# Fitting a nanobody to a winged helix-turn-helix regulator

An arginine on a beta strand offers its long, positively charged side chain to any protein that approaches this site. It shares the surface with aromatic rings, parts of helices and a loop that mixes acidic and oily residues. The target is a winged helix-turn-helix transcriptional regulator from an uncultured Tateyamaria species, and the binder is a nanobody of 113 residues.

Target sequence: MARITMSLSAQALARLTCSLTGVRLPRKTVCSALTPSFAKVCPSRQFFARSAEKWTLLAIVALADGSERFCALRRRLDGVTQKMLTQTLRKLEADGLVHREPFDEMPLRVEYSLTDRGADLLPHIRALKVWAEVNYPEG

Starting nanobody: QVQLVESGGGLVQPGRSLRLSCAASGYTITDDLIAWYRQAPGKQRELVASILPSGSTNYADSVKGRFTISRDNGKNTVYLQMNSLKPEDTAVYYCNVPEIDYWGQGTQVTVSS

All structures and outcomes here are computed from predictions of how the two proteins meet, and none is measured. Numbering runs sequentially along each chain and follows no antibody scheme. Each mutant is made from the best design so far, called the template, and compared with it.

1. What does P53K/E99D do to the starting nanobody? The modelled interface deteriorates sharply. In the template, P53 in the CDR2 loop rests against target P102. E99 in CDR3 lies against target F70, V110 and Y112, with a salt bridge to R100 and a hydrogen bond to Y112. The mutant cannot be placed reliably on the target, and either the flexible lysine or the shorter acid could be responsible.

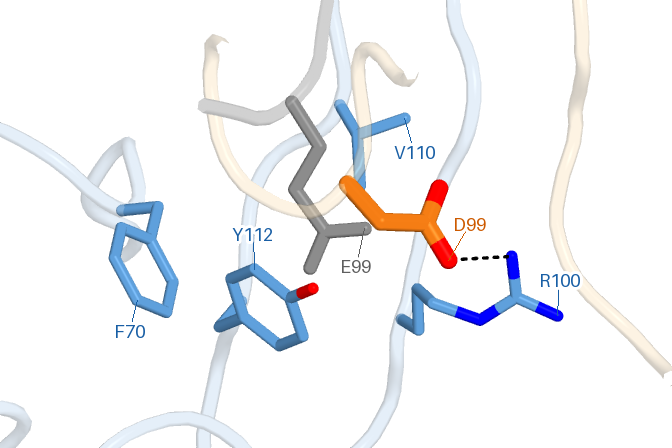
E99D is shown with target F70, R100, V110 and Y112, with the old side chain in gray, the new one in orange and the target in blue. Each close-up shows one of several predicted models, with close polar atoms joined by dashes; the text goes by what most predictions agree on, which may be fewer bonds.

2. How does L52Y fare? It causes a large deterioration in the modelled interface. The CDR2 leucine sits against target P102 and D104, and with tyrosine no dependable binding arrangement emerges. The aromatic ring may be a poor match for a space that suits leucine.

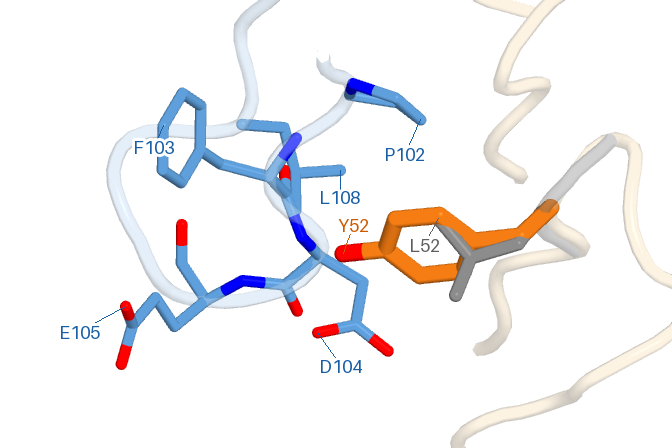
L52Y is overlaid on the template's pose beside target P102, F103, D104, E105 and L108.

3. What follows from the CDR2 pair P53I/N58Y? The modelled interface deteriorates greatly. Binder P53 touches target P102, while binder N58 only grazes target D104. The mutant's position is uncertain, so the effect of losing proline's rigidity cannot be separated from that of adding a bulky ring at 58.

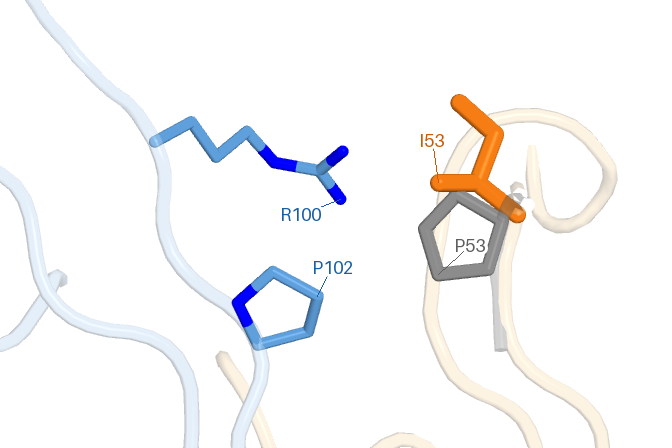
P53I is overlaid on the template's pose near target R100 and P102.

4. What about D31N/A35S in CDR1? Here the modelled interface deteriorates severely, leaving no trustworthy placement. In the template, D31 makes a backbone hydrogen bond to target R100, and A35 just brushes target L108. Both substitutions are chemically modest, and these contacts do not explain so large an effect.

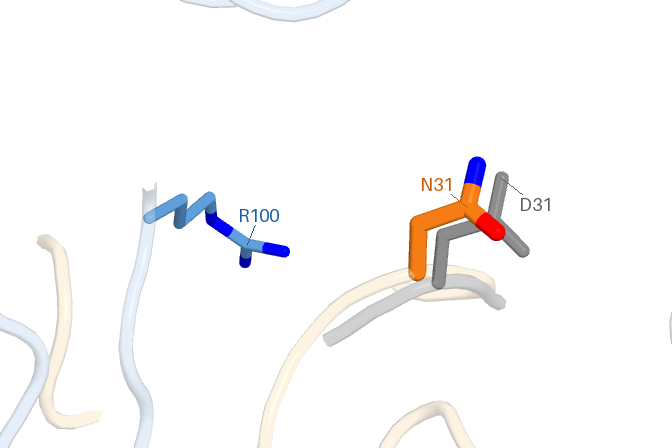
D31N appears on the template's pose next to target R100.

5. How does the design respond to Y27L/S50D? Its modelled interface deteriorates steeply. Y27 in CDR1 leans on target T86, and S50 in CDR2 lightly touches target D104 and L108. The mutant has no convincing docked position. An aspartate at 50 might repel target D104, though the loss of the tyrosine ring could matter too.

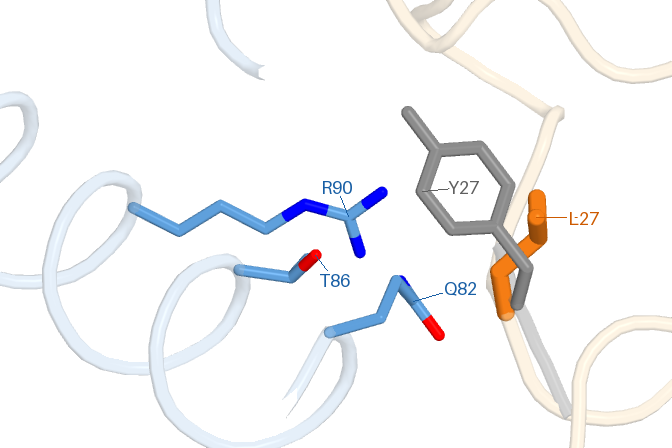
Y27L is superimposed on the template's pose with target Q82, T86 and R90.

6. What happens with N58K? The modelled interface improves, and this mutant becomes the template. Where the CDR2 asparagine hardly reaches target D104, lysine lies against it and forms a salt bridge. A longer side chain with a positive tip seems well suited to this acidic stretch of the target's loop.

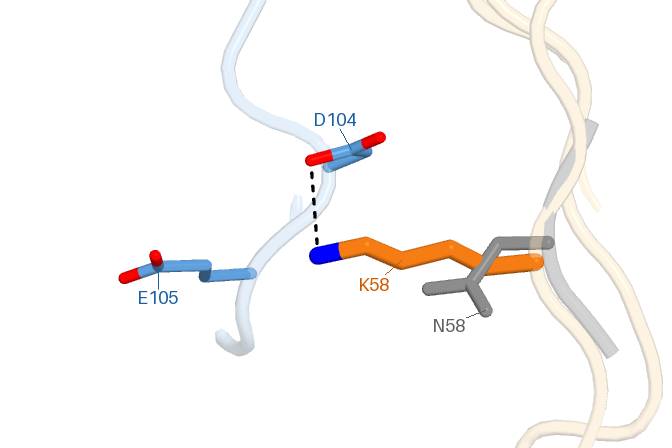
N58K is shown beside target D104 and E105.

7. What is the effect of D32P/L33I? The modelled interface deteriorates heavily. In this template's CDR1, D32 forms salt bridges with target R90 and R100, and L33 meets target L108. The mutant cannot be positioned with any certainty. Proline removes the charge and constrains the backbone, while isoleucine moves a branch closer to the main chain, so either could disturb the loop.

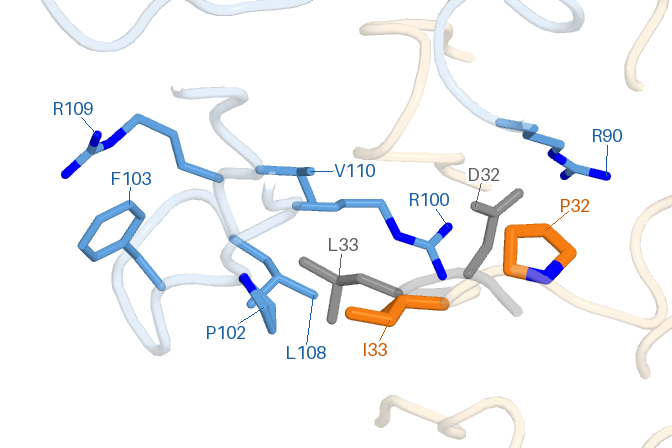
D32P/L33I is drawn with target R90, R100, P102, F103, L108, R109 and V110.

8. How does L52N compare with the template? The deterioration of the modelled interface is large. Leucine's contacts with target P102 and D104 give way to a complex with no reliable arrangement. Since both bulky tyrosine and small, polar asparagine fare badly here, the position probably depends on leucine's combination of shape and oiliness.

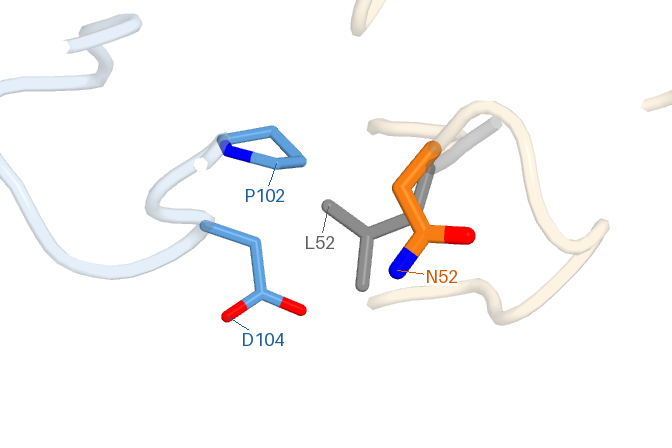
L52N is overlaid on the template's pose next to target P102 and D104.

9. Where does A35N/E99Y lead? The modelled interface deteriorates drastically, and the nanobody's placement becomes doubtful. Template A35 sits at the edge of target L108. Template E99 pairs with target R90 and R100, touches V110 and hydrogen bonds to Y112. Tyrosine cannot supply those salt bridges, and asparagine may crowd position 35, but their shares of the loss are unknown.

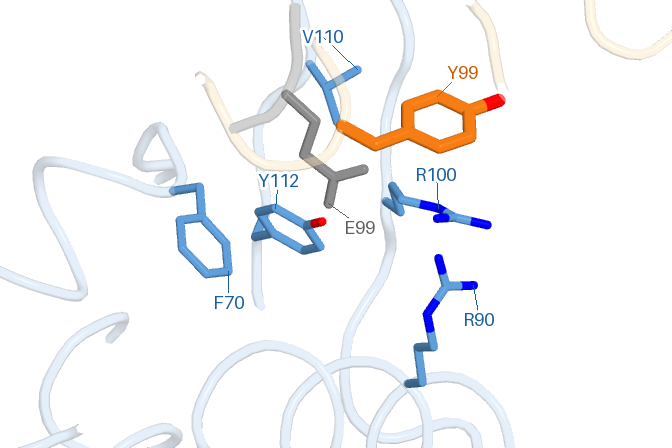
E99Y is shown among target F70, R90, R100, V110 and Y112.

10. What does K58I do? It makes the modelled interface deteriorate sharply. The binder's lysine has a salt bridge to target D104, whereas the isoleucine mutant yields no credible complex. Loss of charge may be only part of the reason, since the starting design docks with a neutral asparagine. A branched, oily group is probably a poorer neighbour for the target's acid.

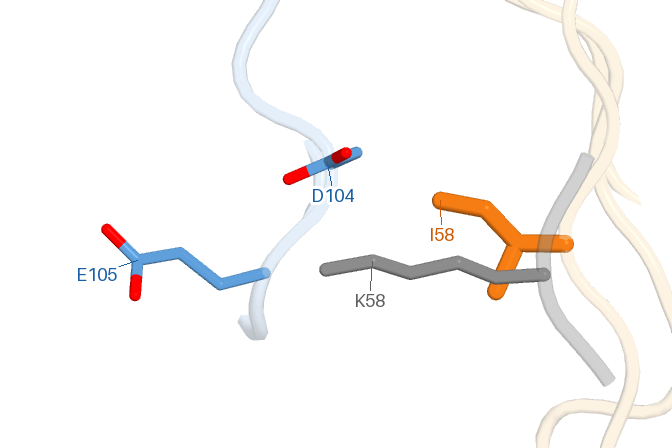
K58I is drawn alongside target D104 and E105.

11. What comes of P98V/D101E in CDR3? The modelled interface improves, so both substitutions enter the template. V98 keeps proline's contact with target L108 and adds R109. Binder D101 has no consistent partner, but E101 forms a salt bridge with target R69 and rests against C71, plausibly because glutamate reaches one carbon farther. Binder L33 meanwhile loses touch with target L108. This mutant alone cannot assign the gain to either substitution.

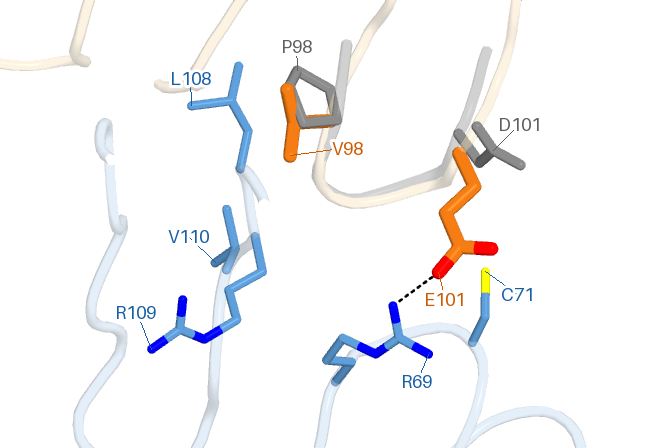
P98V/D101E is shown with target R69, C71, L108, R109 and V110.

12. How does V98T/I100F perform? The modelled interface deteriorates. T98 retains valine's contacts with target L108 and R109, and F100 keeps isoleucine's contact with target F70 while reaching Q82. Elsewhere, binder Y27 leaves target Q82 and hydrogen bonds to R90, and binder P53 parts from target P102. The larger ring may displace its neighbours, or threonine's hydroxyl may be ill suited to lie against a leucine.

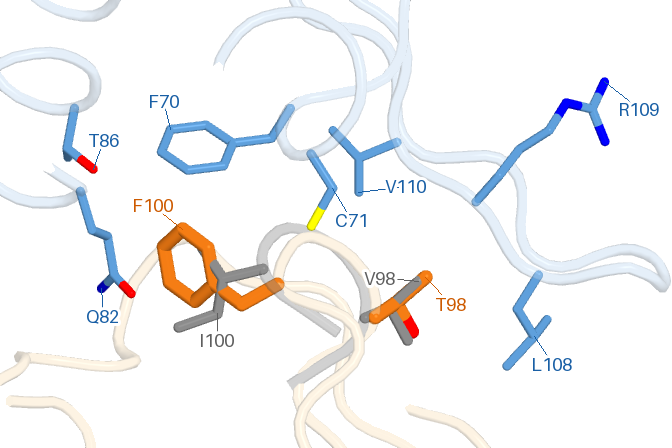
V98T/I100F appears with target F70, C71, Q82, T86, L108, R109 and V110.

13. What does Y27Q/L33H bring to CDR1? The modelled interface deteriorates by a wide margin. Template Y27 touches target Q82, and template L33 nestles among target P102, D104 and V110. No dependable geometry emerges for the mutant. A polar histidine may fit poorly in leucine's place, although the glutamine could also contribute.

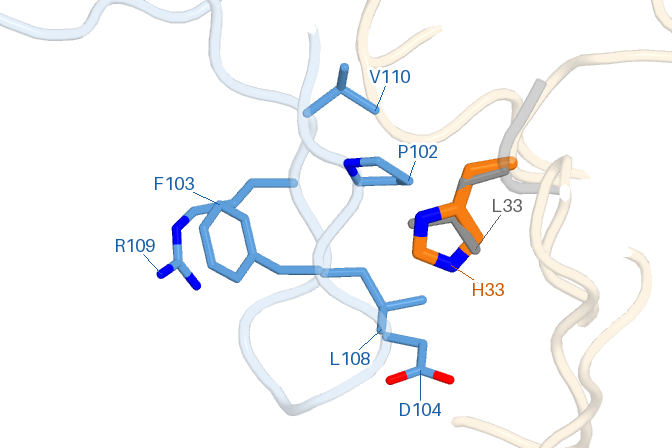
L33H is laid over the template's pose with target P102, F103, D104, L108, R109 and V110.

14. What about G26N/Y27R in the same loop? The modelled interface improves, and the pair is carried forward as the new template. Binder G26 only skims target Q82, and N26 has no steady partner. R27 trades tyrosine's contact with target Q82 for a hydrogen bond to T86, while binder I100 now reaches Q82. These gains may outweigh the cost of bringing R27 near the similarly charged target R90, though an effect of N26 on loop shape remains possible.

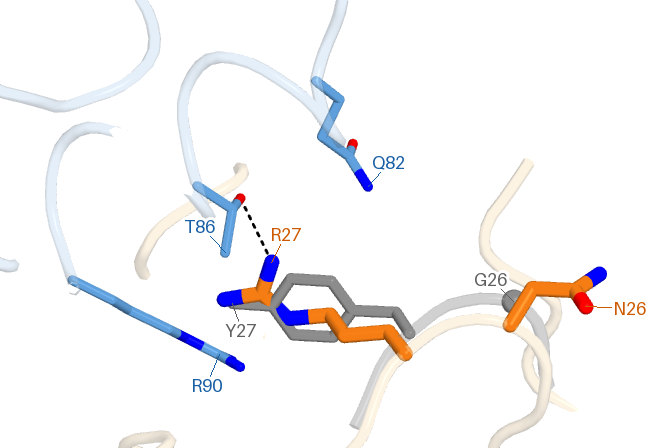
G26N/Y27R is shown near target Q82, T86 and R90.

15. What happens when V98P restores the original proline? The modelled interface holds about level, and the template keeps valine. Proline still meets target L108 but gives up R109. Binder Y37 gains contact with target L108 as binder L33 loses target P102. The near tie suggests that D101E supplies most of the gain in mutant 11.

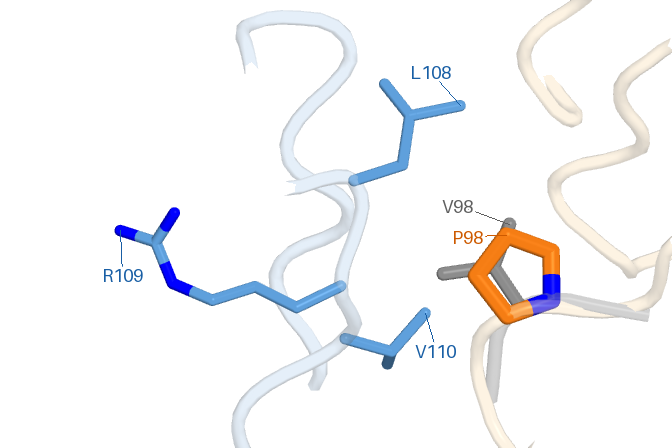
V98P is drawn beside target L108, R109 and V110.

16. How does E99D behave on its own? The modelled interface deteriorates. Aspartate preserves the salt bridge to target R100 and the contact with V110, but loses F70 and Y112, including the hydrogen bond. Binder D32 also loses its bridge to target R100, and binder L33 and P53 separate from target P102. New contacts from binder L33, Y37 and E101 to target V110, L108 and R69, respectively, do not make up the difference. Glutamate's length appears to matter along with its charge.

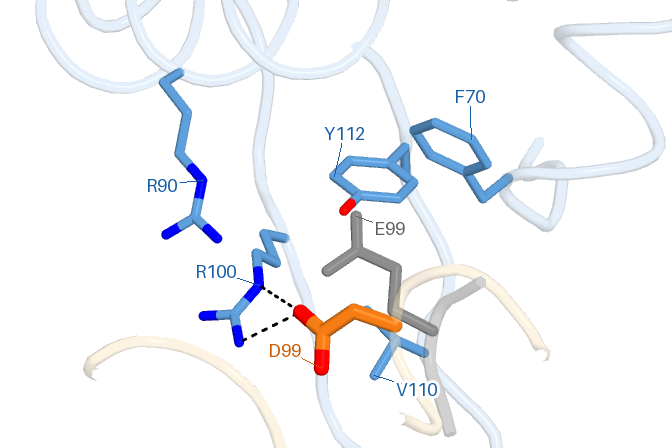
E99D is shown with target F70, R90, R100, V110 and Y112.

17. What does D31N do alone? It leaves the modelled interface essentially unchanged, and the template stays as it is. The backbone hydrogen bond to target R100 survives, apparently without needing a charged side chain, although binder R27 loses its hydrogen bond to target T86. This points toward A35S, or the combination, as the trouble in mutant 4, with the caveat that the templates differ.

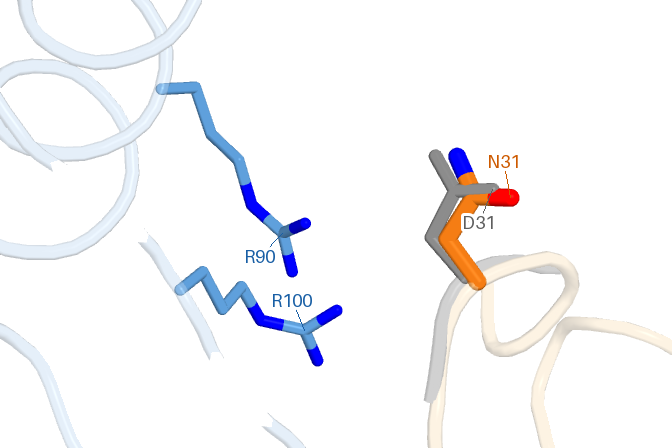
D31N is drawn near target R90 and R100.

18. What does D32S do next door? The modelled interface deteriorates. The binder's aspartate forms a salt bridge with target R100, whereas serine scarcely reaches R90 or R100. Binder R27 settles against target T86, but that seems too little to replace the lost charge pair.

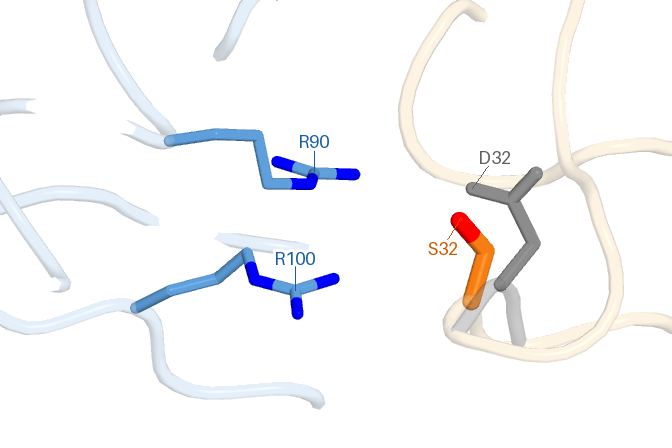
D32S appears beside target R90 and R100.

The best design overall is mutant 14, which carries G26N/Y27R/N58K/P98V/D101E relative to the start. Its modelled interface is greatly improved over the original and is predicted with confidence.

Final nanobody: QVQLVESGGGLVQPGRSLRLSCAASNRTITDDLIAWYRQAPGKQRELVASILPSGSTKYADSVKGRFTISRDNGKNTVYLQMNSLKPEDTAVYYCNVVEIEYWGQGTQVTVSS

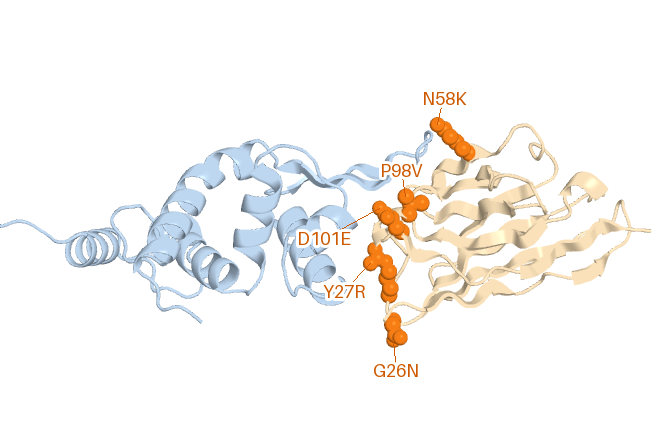
The whole final complex is shown with the target in pale blue, the binder in pale orange and the side chains that differ from the start as orange spheres.

Against this target, the predictions favor complementary charges on side chains long enough to reach their partners. Binder D32 and E99 both engage target R100, with glutamate at 99 also reaching target F70 and Y112. Binder E101 pairs with target R69, and binder K58 bridges to target D104 and E105 in the final model.

Around those charges, the favored design keeps moderately sized nonpolar residues. Binder L33, L52 and P53 gather at target P102, framework L47 covers target M106 and L108, and binder I100 meets target F70 and Q82. Of these, only L52 is tested alone. There is some freedom elsewhere in the binder: position 98 accepts valine or proline, position 31 accepts aspartate or asparagine, and arginine at 27 is favored in company with N26.

The predictions argue against shortening the binder's E99, replacing D32 with serine, putting isoleucine at 58, or exchanging L52 for tyrosine or asparagine. Substitutions at binder L33, A35, S50, P53 and I100 also call for caution, although each fares poorly only as part of a pair.